Side-chain changes in a minibinder against a DUF4864 protein

The target was a DUF4864 domain-containing protein from Cyanophyceae: MSNEITNTDKEAIRRIIIAQIEAFKADDGIQAFLYAAPTIRQQFKSVGNFMRMVRGSYQAVYRPRSVLFGELNEMQGMPAQTVYLMAQTGEIVKAVYLMQQQPSKDWRIAGCFLMPMEEI

We started from this 93-residue minibinder: SIEEKIKKFKERAGKYLKKKGFPEEKVKQVVENISDKDLKELINKVKDNPYSYGAQSKFHEFMDKVASKVPGVSLDQSVKPALYWILVKLIEQ

Here is the predicted structure of the unmutated complex.
């Protein structure tokens, strides 16, 4: 599969990430869960399990004060979108979203991990 | 070896916590409460896909349990991801 990402793909990726964040803001767990890739949905089994995990370990994704998109790179053969999130504490958290294109050509979130802003 | 990675993780995690301003005695207690057996089990669970939603969450929960055994220590939204990143870099080597 080609590793090149079009501007249309970049915009679609951003929309999926924003849509999931908006679903979290609305506590719409059903919709937030649907933006995750099928393997993630199978792993968590239920919307409730997924939402509990996000609230417990991904608070900056669950309730960001602000969202700023960074670079789009490649990781593990997937587009990797950097997003800077301001946590409710005012602290900036760097998130990397691994994106997976579906057979329908839609995008879904296959992974999300938080990284330090400072070098360690 | 996985044992060497665990040793390096504890050393680097301790250095990171000191840099973040945790008192040295508290850092020592946190590191001492990281069970080698439990960390090895965690590494085996996450090593195949360390960037998935579930993998980092398992590590965060593990470290919250460790920190709960040390009075006065709370690991926040920036510290746990940094510690996880240290672990991931060791796994990928």
């Amino acid at each position: 599969m080609s590793n090149e990402i079009t501007n249309t793909d970049k915009e679609a990726i951003r929309r999926i990430i924003i849509a999931q964040i908006e679903a979290f803001k609305a506590d719409d767990g059903i919709q937030a869960f649907l933006y995750a890739a099928p393997t993630i949905r199978q792993q968590f089994k239920s919307v409730g399990n997924f939402m509990r995990m996000v609230r417990g370990s991904y608070q900056a994704v669950y309730r960001p004060r602000s969202v700023l998109f960074g670079e789009l790179n490649e990781m593990q053969g997937m587009p990797a979108q950097t997003v800077y999130l301001m946590a409710q504490t005012g602290e900036i958290v760097k998130a990397v979203y691994l994106m997976q294109q579906q057979p329908s050509k839609d995008w879904r979130i296959a992974g999300c991990f938080l990284m330090p802003m400072e070098e360690i | 070896s996985i044992e060497e990675k665990i040793k390096k993780f504890k050393e680097r995690a301790g250095k990171y916590l000191k840099k973040k301003g945790f008192p040295e005695e508290k850092v020592k207690q946190v590191v001492e409460n990281i069970s080698d057996k439990d960390l090895k089990e965690l590494i085996n669970k996450v090593k195949d896909n360390p960037y998935s939603y579930g993998a980092q969450s398992k590590f965060h929960e593990f470290m919250d349990k460790v920190a709960s055994k040390v009075p006065g220590v709370s690991l926040d939204q920036s510290v746990k991801p940094a510690l996880y990143w240290i672990l991931v870099k060791l796994i990928e080597q």

The site spanned target helices bearing Phe44, Met53 and Ser57, the adjoining Tyr58, and a largely hydrophobic strand from Cys112 to Pro116. The binder's loop residue Tyr51 lay against target Met75 and Phe113. Its fourth helix set Tyr53 among the target's aromatic side chains and Gln56 against the strand, while its fifth helix ran from target Glu91 to Ile120. Every structure and binding outcome here came from computation, and nothing was measured.

1. Were Lys20Arg and Ile86Arg adopted, the target would be held about equally tightly, the prediction said. Binder position 20, in the first helix, had no lasting contact either way. In the fifth helix, Arg86 exchanged packing against target Ile120 for a salt bridge to Glu119, and binder Trp85 also left Ile120. Gain and loss may have cancelled, and the starting design stayed.

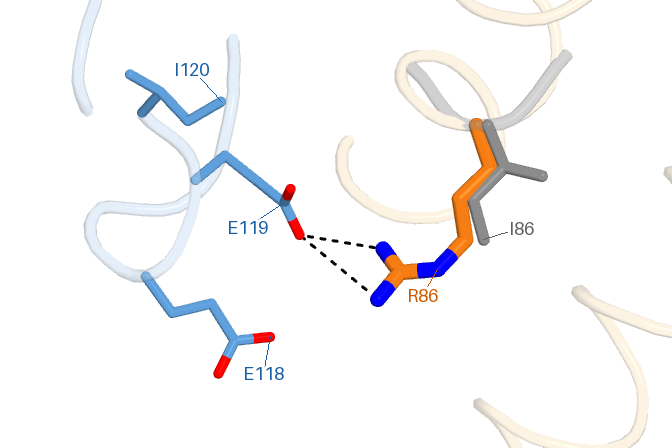
Ile86Arg, with the old side chain gray, the new one orange, and target Glu118, Glu119 and Ile120 blue. Dashes in these pictures mark polar contacts in a single prediction; the text goes by what most predictions agree on, which may be fewer bonds.

2. The Ser78Ala and Ile86Met variant, built from the starting design, was predicted to be neither stronger nor weaker. Both mutations lay in the fifth helix. Without its hydroxyl, position 78 lost a hydrogen bond to target Glu91, while methionine took over isoleucine's packing against target Ile120. That hydrogen bond seemed dispensable here.

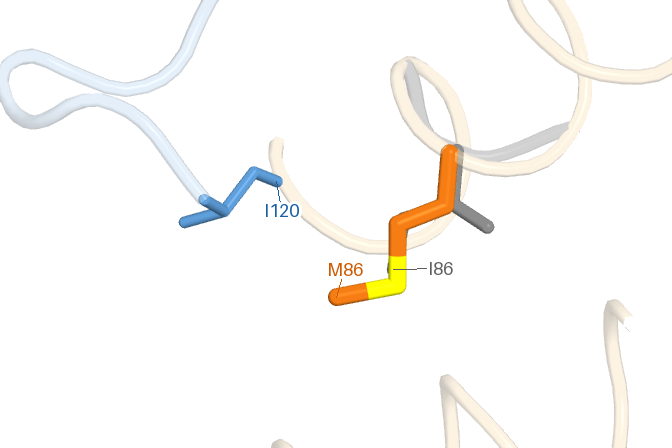
Ile86Met beside target Ile120.

3. With Tyr16Val and Ser57Trp, modelled binding appeared diminished. Binder Tyr16 had reached from the first helix to target Ile120, and binder Ser57, in the fourth, had touched target Met53 and hydrogen-bonded to target Ser57. The variant could not be placed reliably, so a valine too short or a tryptophan too bulky remained guesses.

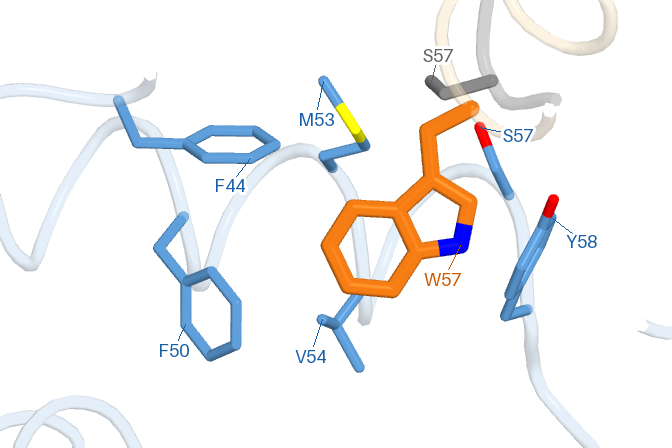
Ser57Trp with target Phe44, Met53, Ser57 and Tyr58.

4. Were Lys19Ser adopted, the predicted grip on the target would be much the same. This first-helix lysine had only grazed target Glu119, and serine found no regular partner, which suggested that the opposite charges had contributed little. Binder Trp85 again lost target Ile120 without evident cost.

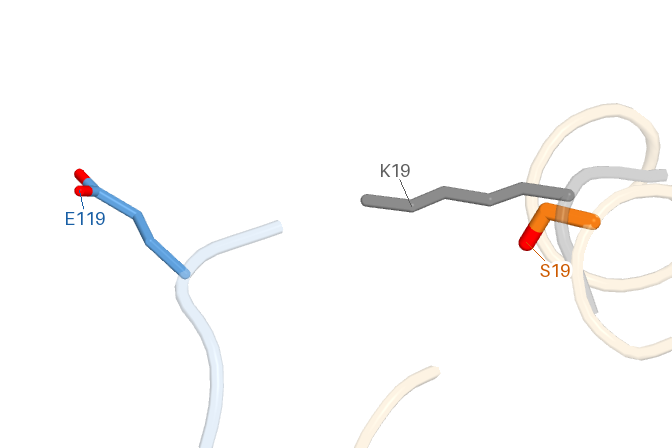
Lys19Ser near target Glu119.

5. The Tyr16Leu and Lys20Leu variant, also built from the starting design, was the weaker predicted binder. Of these first-helix residues, only Tyr16 had held a steady contact, with target Ile120. No dependable arrangement emerged for the variant. Both variants lacking Tyr16 had fared worse, hinting that its ring mattered, but each carried another mutation.

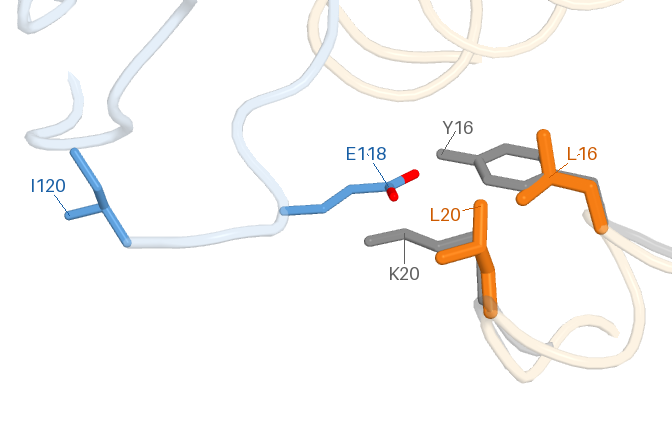
Tyr16Leu and Lys20Leu with target Glu118 and Ile120.

6. In the presence of Tyr51Thr, computed binding appeared reduced. The loop tyrosine had rested against target Met75, Gln76, Leu98 and Phe113, its backbone hydrogen-bonded to that of target Cys112. The new contacts were uncertain, but a small, branched threonine probably could not cover the surface that the ring had.

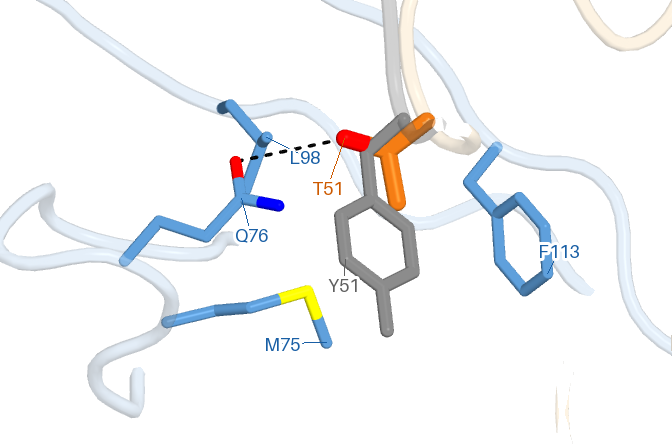
Tyr51Thr among target Met75, Gln76, Leu98 and Phe113.

7. Were Asp76Ser adopted, the target would be held more tightly, according to the prediction. This loop aspartate had placed its negative charge near that of target Glu91. Serine hydrogen-bonded to the glutamate instead, and binder Ser78 added a backbone hydrogen bond to it. Replacing repulsion with a neutral donor likely explained the gain, and this became the best design so far.

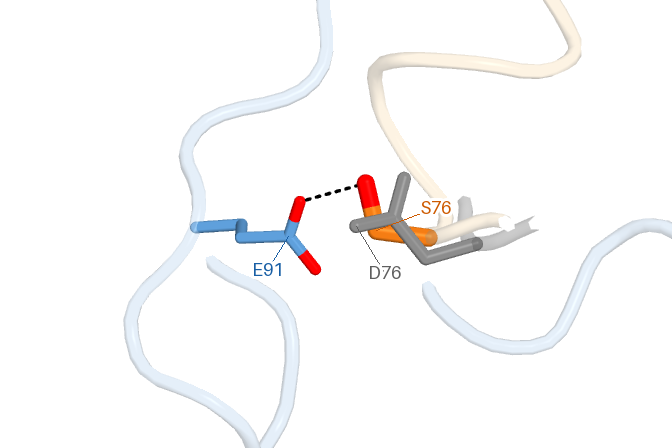
Asp76Ser beside target Glu91.

8. The Ile86Ser and Lys89Trp variant, built from that new design, was computed to be the weaker binder. Ser86 scarcely reached target Ile120, and Trp89, a helical turn further on, lost lysine's faint contact with it. Binder Trp85 also left Ile120, though it gained a hydrogen bond to the backbone of target Leu114. Uncovering Ile120 with no compensating salt bridge may have been the cost.

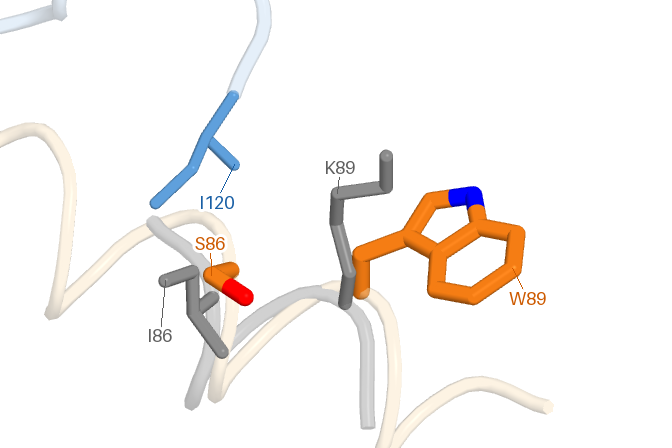
Ile86Ser and Lys89Trp with target Ile120.

9. With Ser78Gln, predicted binding appeared essentially unaffected. Serine's hydrogen bonds to target Glu91 gave way to a longer side chain that lay along the glutamate and bonded to the backbone of target Ile92. It looked like an even exchange, and Ser78 stayed.

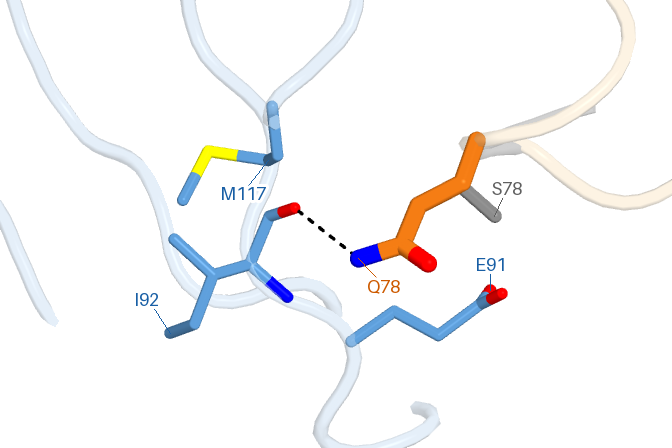
Ser78Gln with target Glu91, Ile92 and Met117.

10. Were Tyr53Ile and Trp85Tyr adopted, a tighter hold on the target would be expected. Ile53 kept target Phe44, Gly111 and Cys112, traded Ile40, Phe50 and Ile109 for target Met53 and Tyr58, and made a backbone hydrogen bond to Tyr58. Tyr85 covered the same target residues as tryptophan: Phe113, Met115, Pro116 and Ile120. Binder Gln77 and Ser78 also gained packing. The contacts changed most around position 53, but neither mutation was tested alone, and both were carried forward.

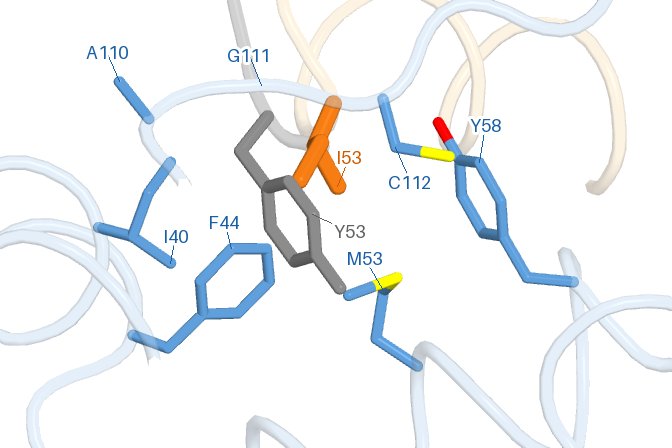
Tyr53Ile among target Ile40, Phe44, Met53, Tyr58 and Cys112.

11. The Gln77Phe variant, made from the best design so far, was modelled as the weaker binder. This fifth-helix glutamine had hydrogen-bonded to the backbone of target Gln59. Phenylalanine, whose ring cannot do that, settled against target Ala60, Ala87 and Val93, while binder Ile53 and Ser78 lost backbone hydrogen bonds. Hydrophobic contact apparently did not repay the polar losses.

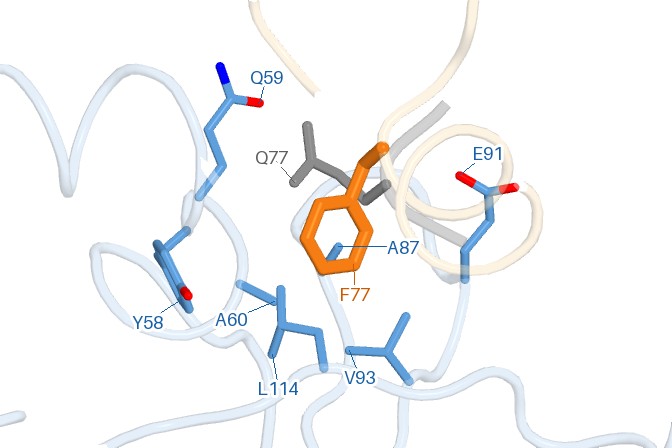
Gln77Phe with target Gln59, Ala60, Ala87 and Val93.

12. In the presence of Tyr51His and Gln77Arg, predicted binding appeared greatly diminished. Tyr51 had covered target Met75 and Phe113, and Gln77 had engaged target Gln59 and Ala87. A smaller, more polar ring or a longer, charged side chain could each have hurt, but without a trustworthy structure the cause stayed open.

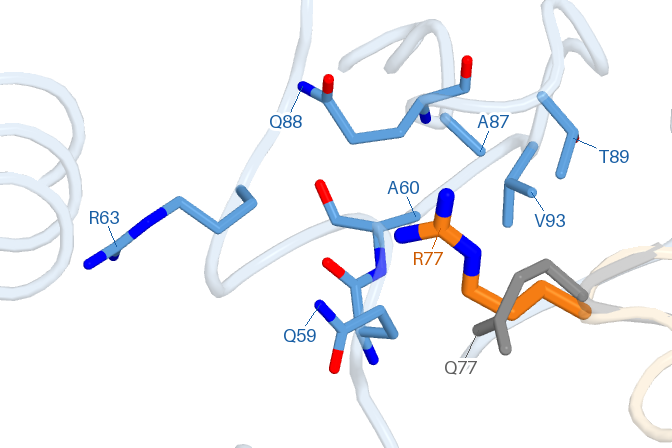
Gln77Arg, laid onto the earlier design's pose, near target Gln59, Ala60, Arg63 and Ala87.

13. Were Ile53Thr and Pro81Ile adopted, the modelled hold on the target would tighten. Thr53 stayed against target Phe44, Met53 and Tyr58, lost the backbone bond to Tyr58, and hydrogen-bonded to the backbone of target Cys112. In the fifth helix, Ile81 extended proline's coverage of target Leu114 and Met115 to Val93 and Pro116. Binder His60 and Ser76 lost hydrogen bonds, apparently an affordable price, and both mutations were carried forward.

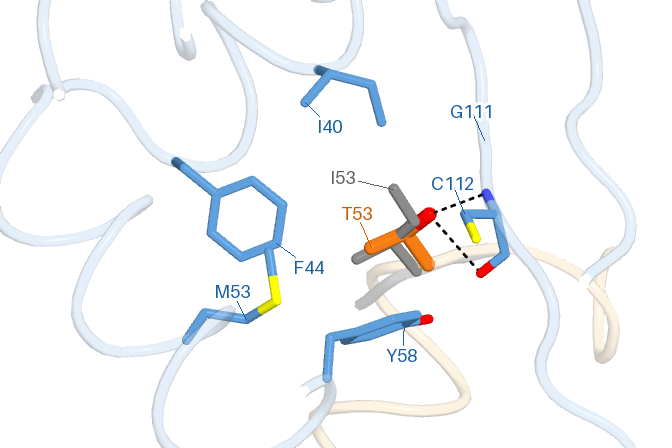
Ile53Thr among target Phe44, Met53, Tyr58 and Cys112.

14. The Ile81Pro variant, a reversion within that design, was neither stronger nor weaker in the prediction. Proline gave up target Val93 and Pro116, while binder His60 and Ser76 recovered their bonds to target Ser57 and Glu91, respectively. This pointed to Thr53 as the likelier source of the preceding gain. Ile81 remained.

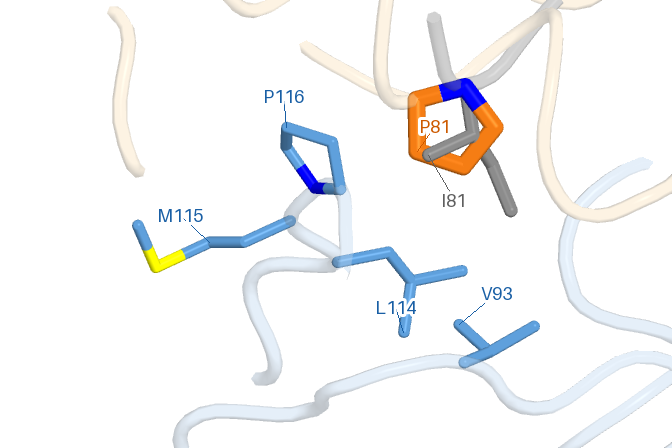
Ile81Pro with target Val93, Leu114, Met115 and Pro116.

15. With Gln56Arg, computed binding appeared sharply reduced. Glutamine had lain across target Phe113 and Leu114, hydrogen-bonding to target Tyr58 and the Leu114 backbone. The variant's placement was unresolved. Arginine is longer, charged and unable to accept hydrogen bonds as an amide does, so it plausibly fitted this spot poorly.

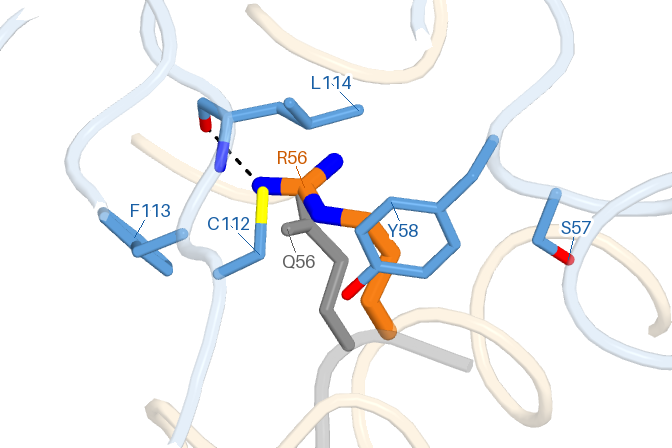
Gln56Arg with target Tyr58, Phe113 and Leu114.

16. Were Thr53Met adopted, the target would be held more tightly, by computation. Methionine kept target Phe44, Met53 and Tyr58 and replaced the hydrogen bond to Cys112 with packing, while binder Asn49 lost a bond to target Gln76. Its flexible, unbranched chain may have fitted the pocket better. Hydrophobicity alone was no explanation, since isoleucine had touched these residues too without outdoing threonine. This became the best design so far.

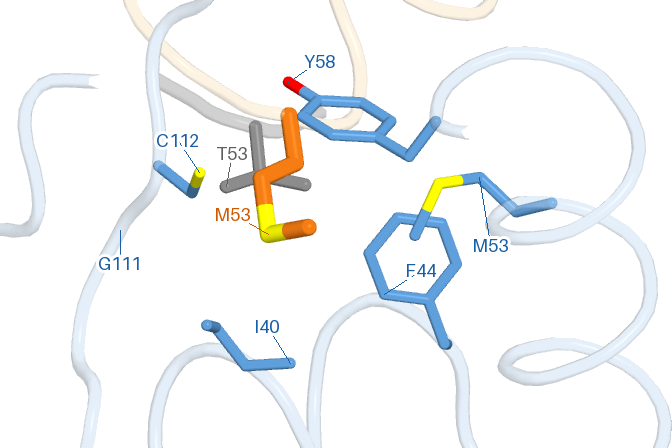
Thr53Met among target Phe44, Met53, Tyr58 and Cys112.

17. The Met53Leu and Gln77Tyr variant, built from that design, was the weaker predicted binder. Leucine shifted from target Phe44, Met53 and Cys112 toward Ile40, Phe50 and Gly111. Tyrosine kept a bond to the backbone of target Gln59 and swapped Gly56 for Ala60. Despite new backbone bonds elsewhere, binder Gln56 lost its links to target Tyr58 and Phe113. Either mutation could have been responsible.

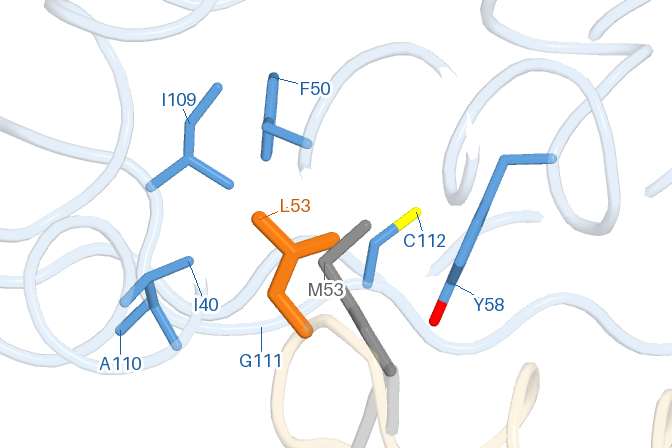
Met53Leu among target Ile40, Phe50, Tyr58, Ala110 and Gly111.

18. In the presence of Gln56Leu, modelled binding appeared far weaker. Leucine touched target Tyr58 and Leu114 and bonded to Tyr58 through its backbone, but the amide's hydrogen bonds were gone. Binder Met53 also moved from target Phe44 to Phe50, and added contacts at binder Tyr51 did not compensate. Together with arginine's result, this suggested that position 56 needed both glutamine's size and its polarity.

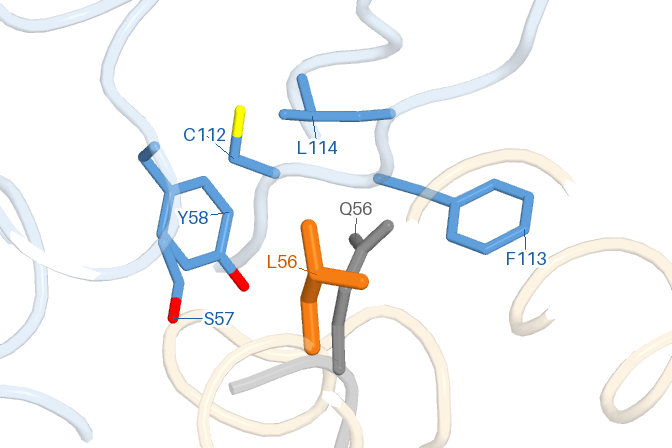
Gln56Leu with target Tyr58, Phe113 and Leu114.

The best design overall was variant 16, which carried Tyr53Met, Asp76Ser, Pro81Ile and Trp85Tyr. It was predicted to bind far better than the start, with a confidently modelled interface. Its sequence was: SIEEKIKKFKERAGKYLKKKGFPEEKVKQVVENISDKDLKELINKVKDNPYSMGAQSKFHEFMDKVASKVPGVSLSQSVKIALYYILVKLIEQ

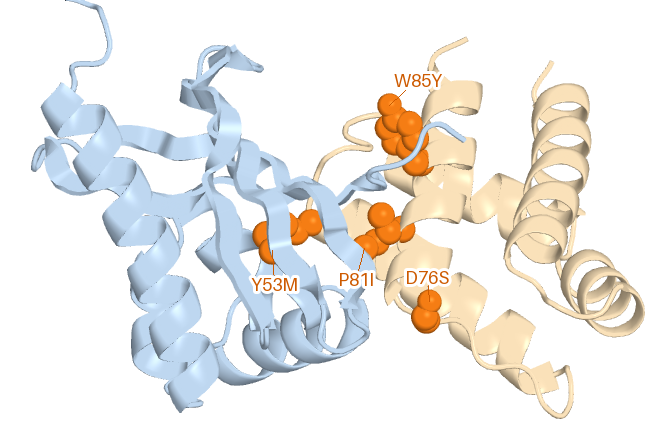
The final complex, with the target pale blue, the binder pale orange and side chains that differ from the start as orange spheres.

So what did this target want from a binder? The predictions favored glutamine at binder position 56, bridging target Tyr58 and the Leu114 backbone, and tyrosine at 51, covering target Met75 and Phe113. At 53 they preferred a flexible methionine against target Phe44, Met53, Tyr58 and Cys112. They also favored a neutral serine at 76 and a glutamine at 77 that could bond to the target's backbone around Gln59.

Along the target's strand and out to Ile120, the favored surface was hydrophobic, with an aromatic ring at binder position 85, isoleucine or proline at 81, and probably Tyr16. Positions 19, 20 and 78 tolerated some change, as did 86 when its side chain stayed large. The predictions argued against a negative charge beside target Glu91, a small residue at binder position 51, a purely hydrophobic ring at 77 and, above all, replacing the amide at 56.